# Helical minibinder interface on a rhodanese domain

The surface covered by the binder joins the target's amino-terminal helix to a helical stretch near its carboxyl end. It is rich in aromatic and methionine side chains, with lysines and an aspartate to one side. The target is a rhodanese domain-containing protein from jawed vertebrates (Gnathostomata), and the binder is a 65-residue helical minibinder.

Target sequence: MLKQVSAFVRHSSQGVEAVSTDTVRDLLEAERDQLVLLDTRSLAEYEVSHLEGAVHVDPDTVNMDEVVQSLDLADNKENKDLVCYCTVGYRSSKVAQKLNQYLAINSGQSLQGLLKVYNMEGGLVKWANERKLMVDGKNQPTILVHPYNAMWGYLLEPQFRAQI

Starting binder: QSLEEAYEDYIFLKRFLEFLKKLVKKSKNPKVRKVLKKFIHLAEKEIKKEEKKLKKLIEKIKKKQ

Folding the sequences together gives this model.
Amino acid sequence: MLKQVSAFVRHSSQGVEAVSTDTVRDLLEAERDQLVLLDTRSLAEYEVSHLEGAVHVDPDTVNMDEVVQSLDLADNKENKDLVCYCTVGYRSSKVAQKLNQYLAINSGQSLQGLLKVYNMEGGLVKWANERKLMVDGKNQPTILVHPYNAMWGYLLEPQFRAQI
Amino acid sequence: QSLEEAYEDYIFLKRFLEFLKKLVKKSKNPKVRKVLKKFIHLAEKEIKKEEKKLKKLIEKIKKKQ
């Protein structure tokens, strides 16, 4: 089920490059300095659990200048992998699209060759079902994920589904 | 959330619902069909929520005129 849903979301998200949960885990373990994780869910969802070191980005944010500045990337000279994620990859694909548009024009053009934007396929649902590591808002280990709604929550194994 | 974004979310959910219905038609395993039909039910509920959101956004825009 999750494989077919992830493929459907990816197929619906034009111009956004996908990255697997295994690749993100490998980057976290070996290339942490080059990785920027963007959690594109609500703050309430972020507080239940998120990838360690992920920066919260409001999914309704329209000003990508502010996002780039908040990440301290406005004058960046290093290669960075910006990985967006959400519950299943839909909301994060929209943020990734906005970031790609920003990098293609205006003040983002100086960063275009340095910042690579990805969407983590399957989101936190896949990550948790694979039993990969997460932390809560107090930076303590957790296995729970906020389901966002009953529909996406149905894809979480029951033991990982936060009671909201 | 803008009206355009809410409309995009609605269209995504409608296409997702049709995708799930196609999976049910292709599946011969009763356990898989039961899971898919439950998922279809949940998707229909989310579509109704999104329809209500769209109506509210349209009404809000009309009241500003």

Every structure here is a model, and every verdict on binding is a prediction from the modeled interface, not a measurement.

Binder helix 1 lays F12, L13, F16 and F19 across a patch that includes target F8, Y90, M151 and W152. Helix 2 runs from target M1 past Y154 to N149. Each mutant is built on the current lead, initially the starting binder, and compared with it.

## Helix 1 and the charged positions

The mutant combining F12L and E46Y is predicted to bind far worse. In helix 1, leucine keeps the phenylalanine's contacts with target F8, Y90 and W152 but misses S12. In helix 2, tyrosine stays on target N149 and trades M151 for A150. Salt bridges to target K94 and K98 also disappear, and binder D9 moves its hydrogen bond from target Y90 to Y148. Either replacement could be responsible, and neither is kept.

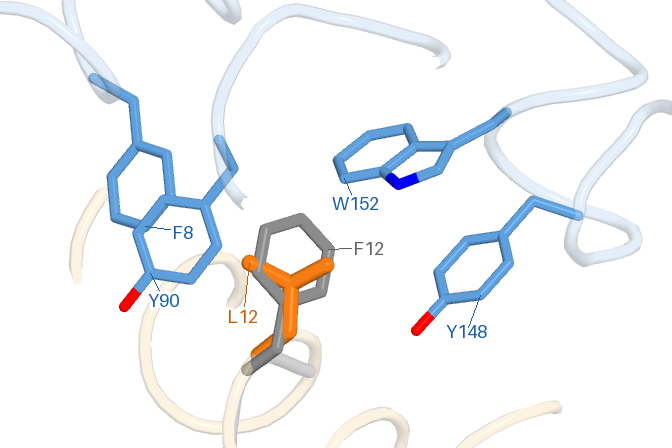
F12L near target F8, Y90, Y148 and W152, with the old binder laid onto the new pose; close-ups show the old side chain gray, the new one orange and target residues blue. These views use one predicted model apiece and draw its polar contacts as dashes; some don't hold up in repeat predictions, and the text doesn't count them.

E8M leaves predicted binding about the same. The helix 1 glutamate forms a salt bridge with target K94, whereas methionine only grazes target Y90. That bridge appears dispensable, but the current lead stays.

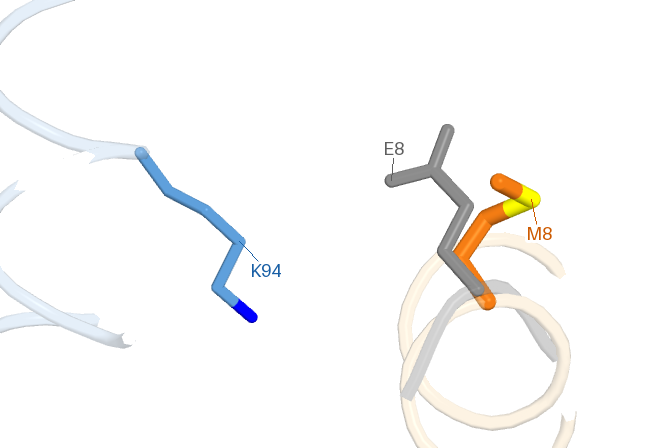
E8M beside target K94.

Together, K55A and E59A are predicted to bind about as well as the current lead. These helix 2 positions make no lasting contact with the target before or after, which probably explains the indifference. Neither alanine is kept.

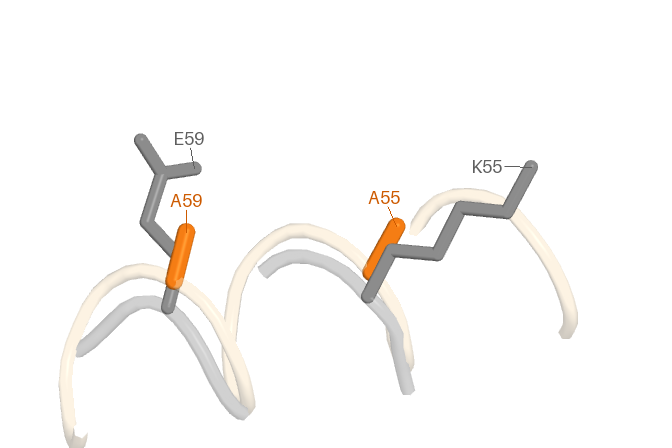
K55A and E59A, with no target residue close enough to be drawn.

K38F also makes no appreciable difference to predicted binding. The ring rests on target Y154, as the lysine does, while small contacts shift elsewhere and the bridge from binder E8 to target K94 lapses. Pairing aromatic rings here brings no evident net benefit, so lysine remains.

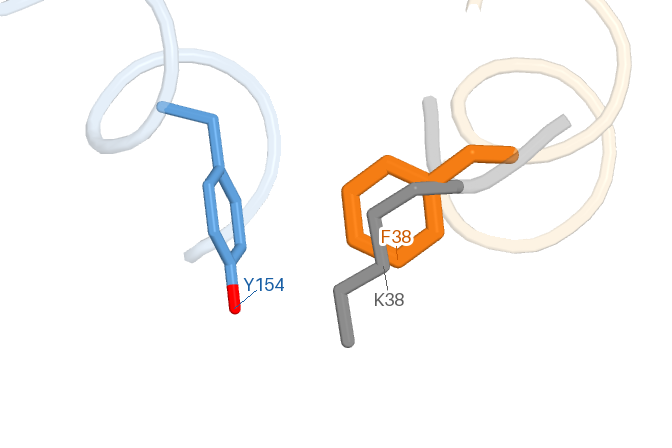
K38F beside target Y154.

## Helix 2 along target M1 and Y154

The mutant carrying V35Q and L54V is predicted to bind better. Valine at 35 lies against target Y154, while the longer glutamine reaches target M1, and binder A43 now meets target M151. Position 54 stays off the interface with either residue. That makes Q35 the likelier contributor, though the replacements are not tested separately. Both enter the current lead.

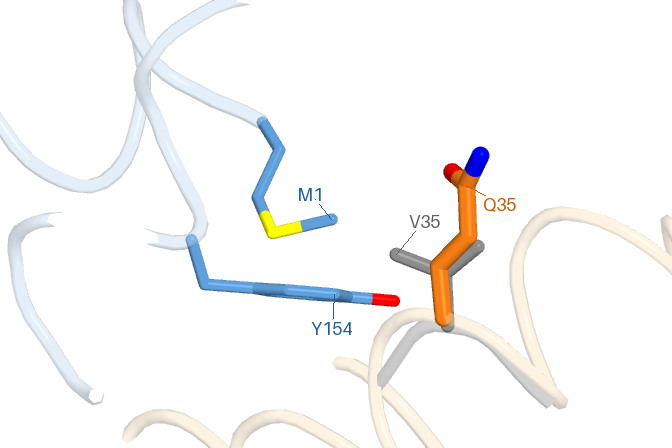
V35Q with target M1 and Y154.

With V32R, predicted binding is essentially unchanged. Valine has no stable contact with the target, and arginine merely brushes target M1 and Q4, apparently too lightly to matter. The replacement is dropped.

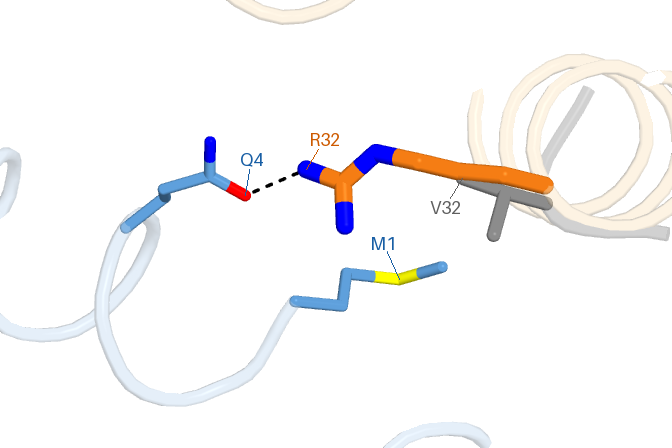
V32R near target M1 and Q4.

K38V is predicted to bind much like the current lead. Valine still sits against target Y154, although binder A43 loses touch with target M151. Lysine, phenylalanine and valine all serve at 38, suggesting that the contact needs only some hydrocarbon surface. Lysine is retained.

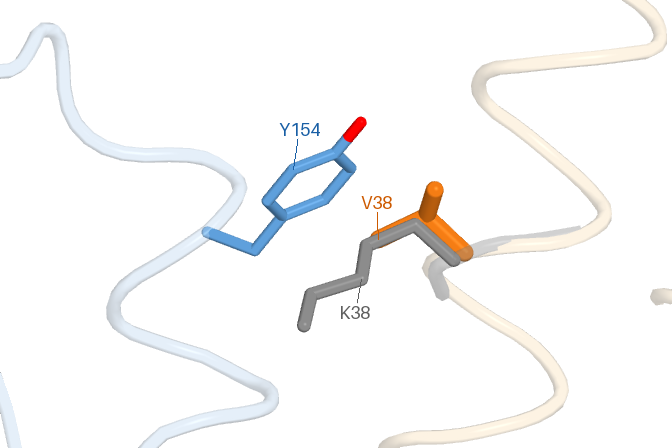
K38V beside target Y154.

F39L is predicted to bind better. Phenylalanine contacts target M1, V5, M151, W152, Y154 and L155, while leucine keeps only M151 and Y154, and the contact of binder A43 with target M151 goes too. The contacts alone do not explain the gain. Possibly the smaller side chain fits between the helices with less crowding. L39 joins the current lead.

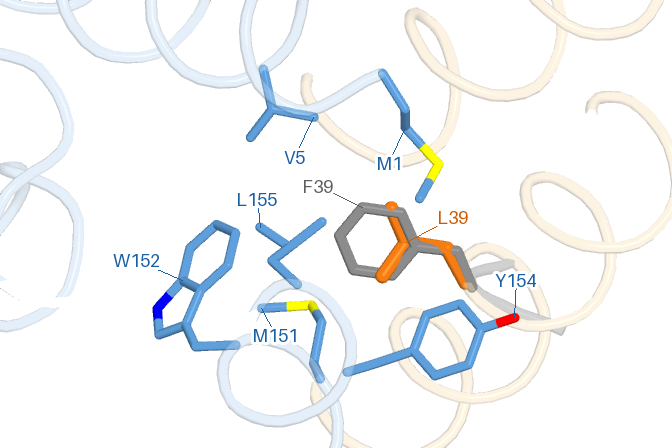
F39L among target M1, V5, M151, W152, Y154 and L155.

Combining Q35R with L36F produces no real change in predicted binding. Both positions lie against target M1 before and after, and binder L39 now touches it as well. More bulk around this flexible terminal methionine seems tolerated but unrewarded, and the pair is set aside.

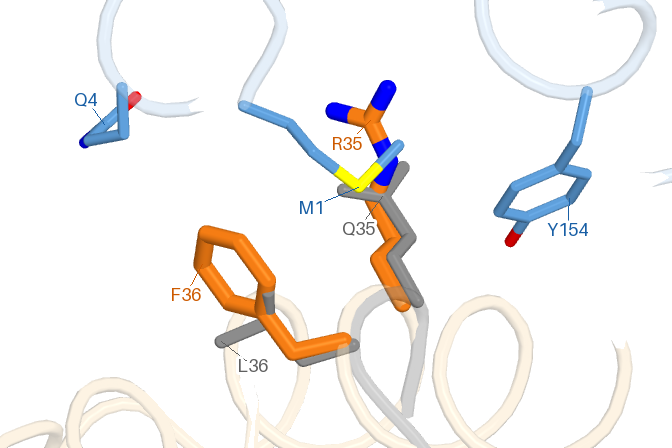
Q35R and L36F near target M1, Q4 and Y154.

For Q35M, predicted binding is again about level. Methionine takes over the glutamine's contact with target M1, so the amide appears unnecessary and a less polar chain no more useful. The current lead keeps Q35.

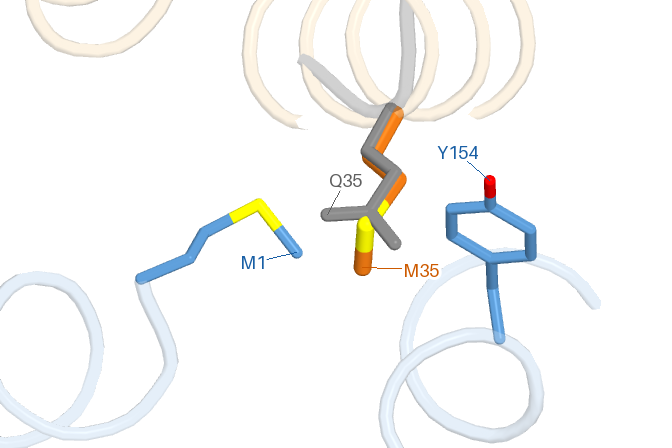
Q35M with target M1 and Y154.

## The middle of the interface, around target F8 and M151

L42W is predicted to bind far worse. Leucine nestles against target A150, M151 and Y154, while tryptophan touches M1 and M151 in a shifted pose. Helix 1 is affected too: binder E5 loses its salt bridge to target K98, and binder D9 hydrogen bonds to target N149 instead of Y90. The indole is probably too large for leucine's place, and L42 stays.

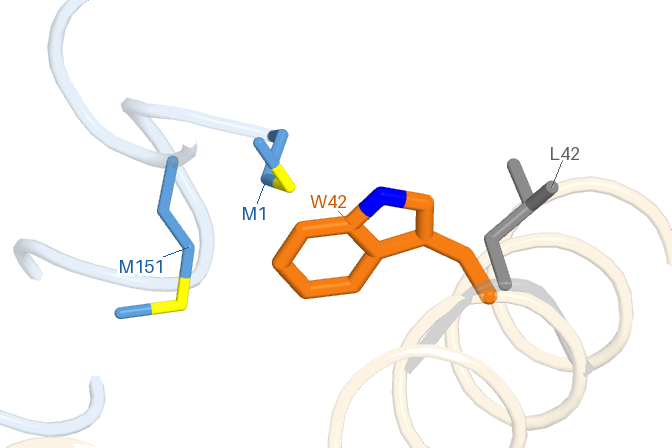
L42W with target M1 and M151, the old binder laid onto the new pose.

The mutant with F19E and L42K is predicted to bind much worse. Glutamate at 19 keeps the contact with target F8 but loses Q4, and lysine at 42 touches the same target residues as leucine. Both put charge against largely nonpolar surface, which likely costs hydration without supplying a partner. Their shares cannot be separated, and both are discarded.

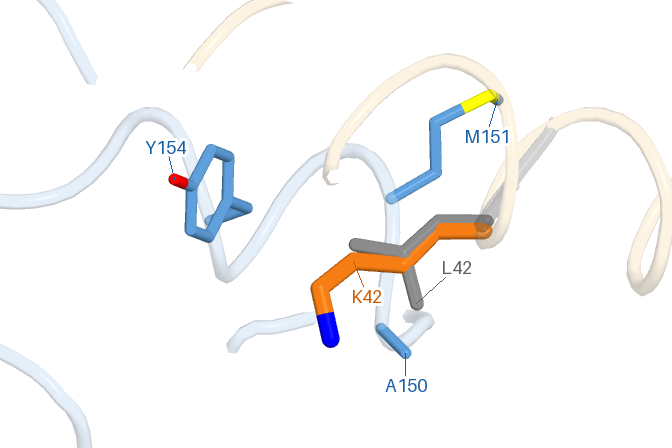
L42K against target A150, M151 and Y154.

F16Q with L36T brings a large fall in predicted binding. Binder F16 spans target V5, F8, M151 and W152, whereas glutamine reaches only F8 and M151. Threonine at 36 still meets target M1. Among other shifts, binder L13 loses target M151 and binder D9 packs less against target Y90. Removing the central ring is a plausible cause, but L36T may contribute. Neither is carried forward.

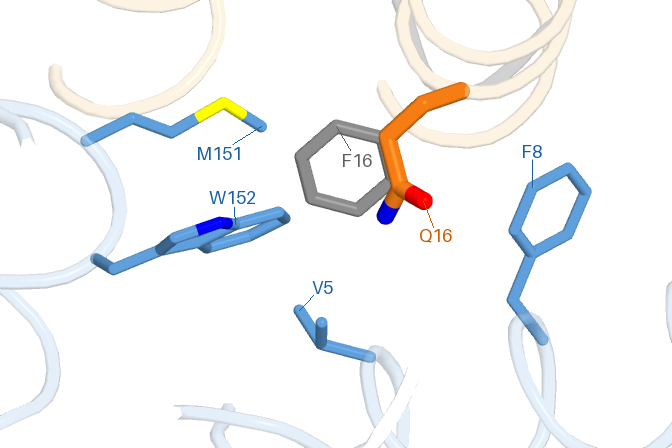
F16Q among target V5, F8, M151 and W152.

Pairing E5D with L39K gives a mutant predicted to bind far worse. In the current lead, E5 bridges to target K98 near the like-charged target D60, and L39 lies on target M151 and Y154. The mutant cannot be placed reliably, so its contacts are unknown. A buried lysine charge or aspartate's shorter reach could each do harm, and the current lead stands.

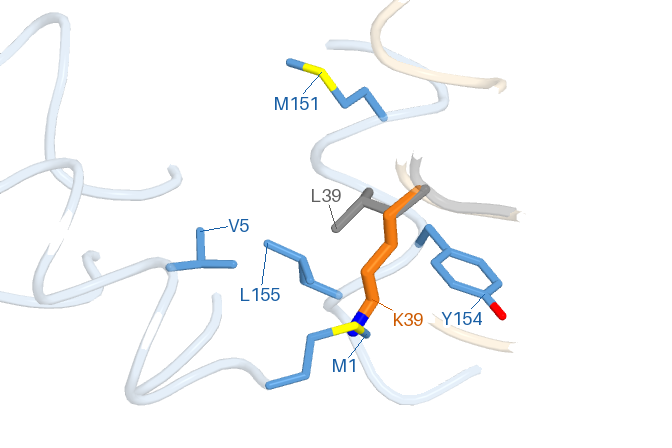
L39K near target M1, V5, M151, Y154 and L155, with the mutant laid onto the earlier design's pose.

On its own, F16E is predicted to bind far worse. The model finds no dependable arrangement for this complex. A carboxylate is presumably a poor substitute for a ring enclosed by target V5, F8, M151 and W152. This single replacement supports the importance of F16, which is retained.

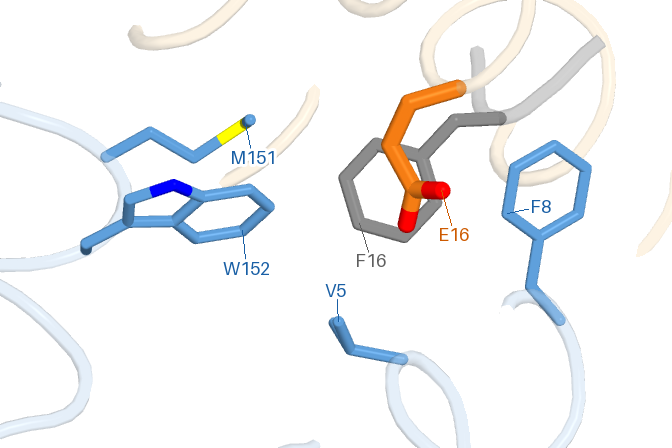
F16E with target V5, F8, M151 and W152.

## Beside target N149 and the amino terminus

E46F lowers predicted binding sharply. Glutamate lies along target N149 and M151, while phenylalanine keeps only N149. The earlier tyrosine also loses M151, so a rigid ring may be unable to follow this edge as the flexible, polar glutamate does. E46 stays.

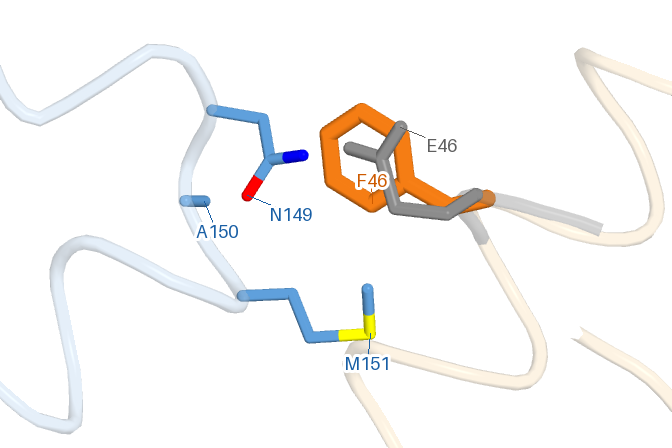
E46F beside target N149, A150 and M151.

L42P is predicted to bind worse. Proline still contacts target A150, M151 and Y154, and binder A43 regains target M151, so lost partners do not account for the result. Proline lacks the backbone amide hydrogen that a helix needs and may distort helix 2. Leucine is kept.

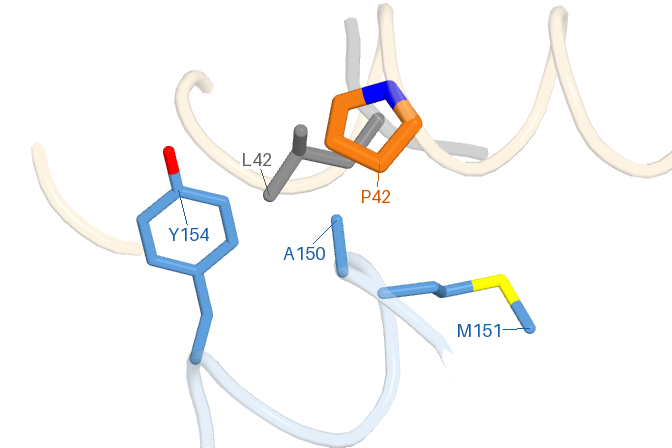
L42P against target A150, M151 and Y154.

With E8D and E46D together, the binder is predicted to bind worse. E8 only skims target Y90 and K94 in the current lead, and aspartate skims just Y90. At 46, the shorter chain barely reaches target N149 and M151. Given the earlier tolerance at 8, lost reach at 46 is the likelier cause, though aspartate also favors helices less at either site. Both glutamates remain.

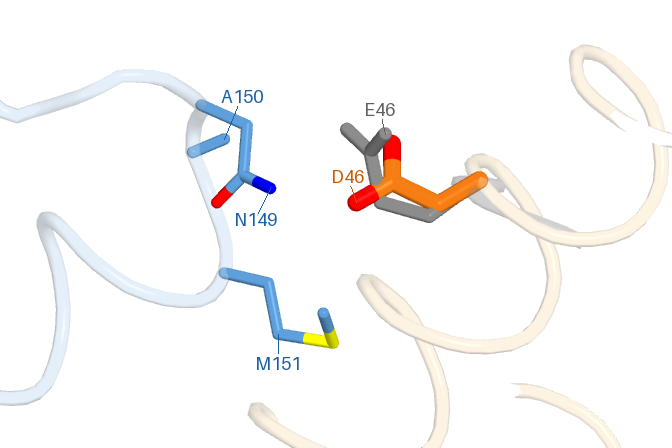
E46D beside target N149, A150 and M151.

The mutant with L23Q and Q35W is predicted to bind about equally well. Position 23 in helix 1 moves its contact from target Q4 to M1. Tryptophan at 35 keeps target M1 and adds L2, Y154 and L155, while binder F19 gains target V5 and binder L39 gains target L155. The broader footprint yields no net advantage, although opposing effects could cancel. Neither replacement is adopted.

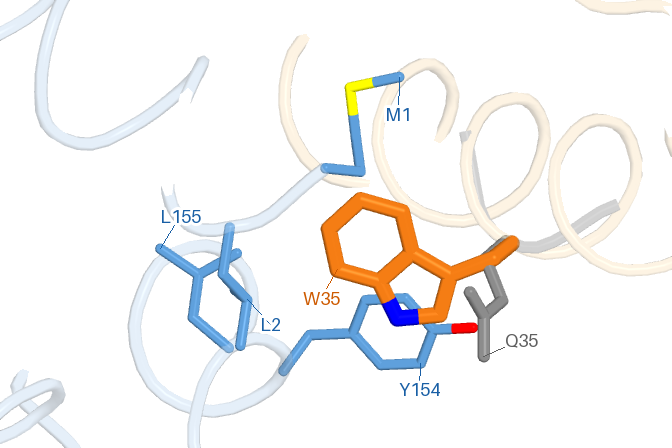
Q35W among target M1, L2, Y154 and L155.

## What the target favors

The best design overall carries V35Q, F39L and L54V. It is predicted to bind better than the starting binder, and its interface is modeled with confidence.

Final binder: QSLEEAYEDYIFLKRFLEFLKKLVKKSKNPKVRKQLKKLIHLAEKEIKKEEKKVKKLIEKIKKKQ

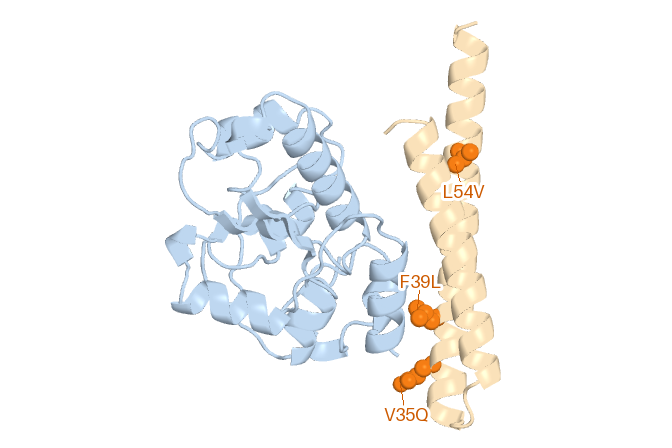
The final complex, with the target pale blue, the binder pale orange and side chains that differ from the start as orange spheres.

The predictions favor a nonpolar center with carefully sized side chains. Binder F16 covers target V5, F8, M151 and W152, flanked by binder F12, L13 and F19. The case for F16 is strongest, since F12 and F19 change only in combinations and L13 is untested. On helix 2, leucine is preferred over phenylalanine at 39 and is the best residue tried at 42, both resting on target M151 and Y154.

At the edges, the models favor glutamate at binder 46 along target N149 and M151. The final design also keeps binder D9 hydrogen bonded to target Y90 and binder E5 paired with target K98, though neither is tested alone. Binder positions 8, 32, 35 and 38 accept varied chemistry, as apparently do the remote 55 and 59.

The predictions argue against charged or polar replacements in the nonpolar center, tryptophan or proline at 42, and a ring or probably a shorter acid at 46. On this surface, they favor a side chain that fits its place over one that simply touches more of the target.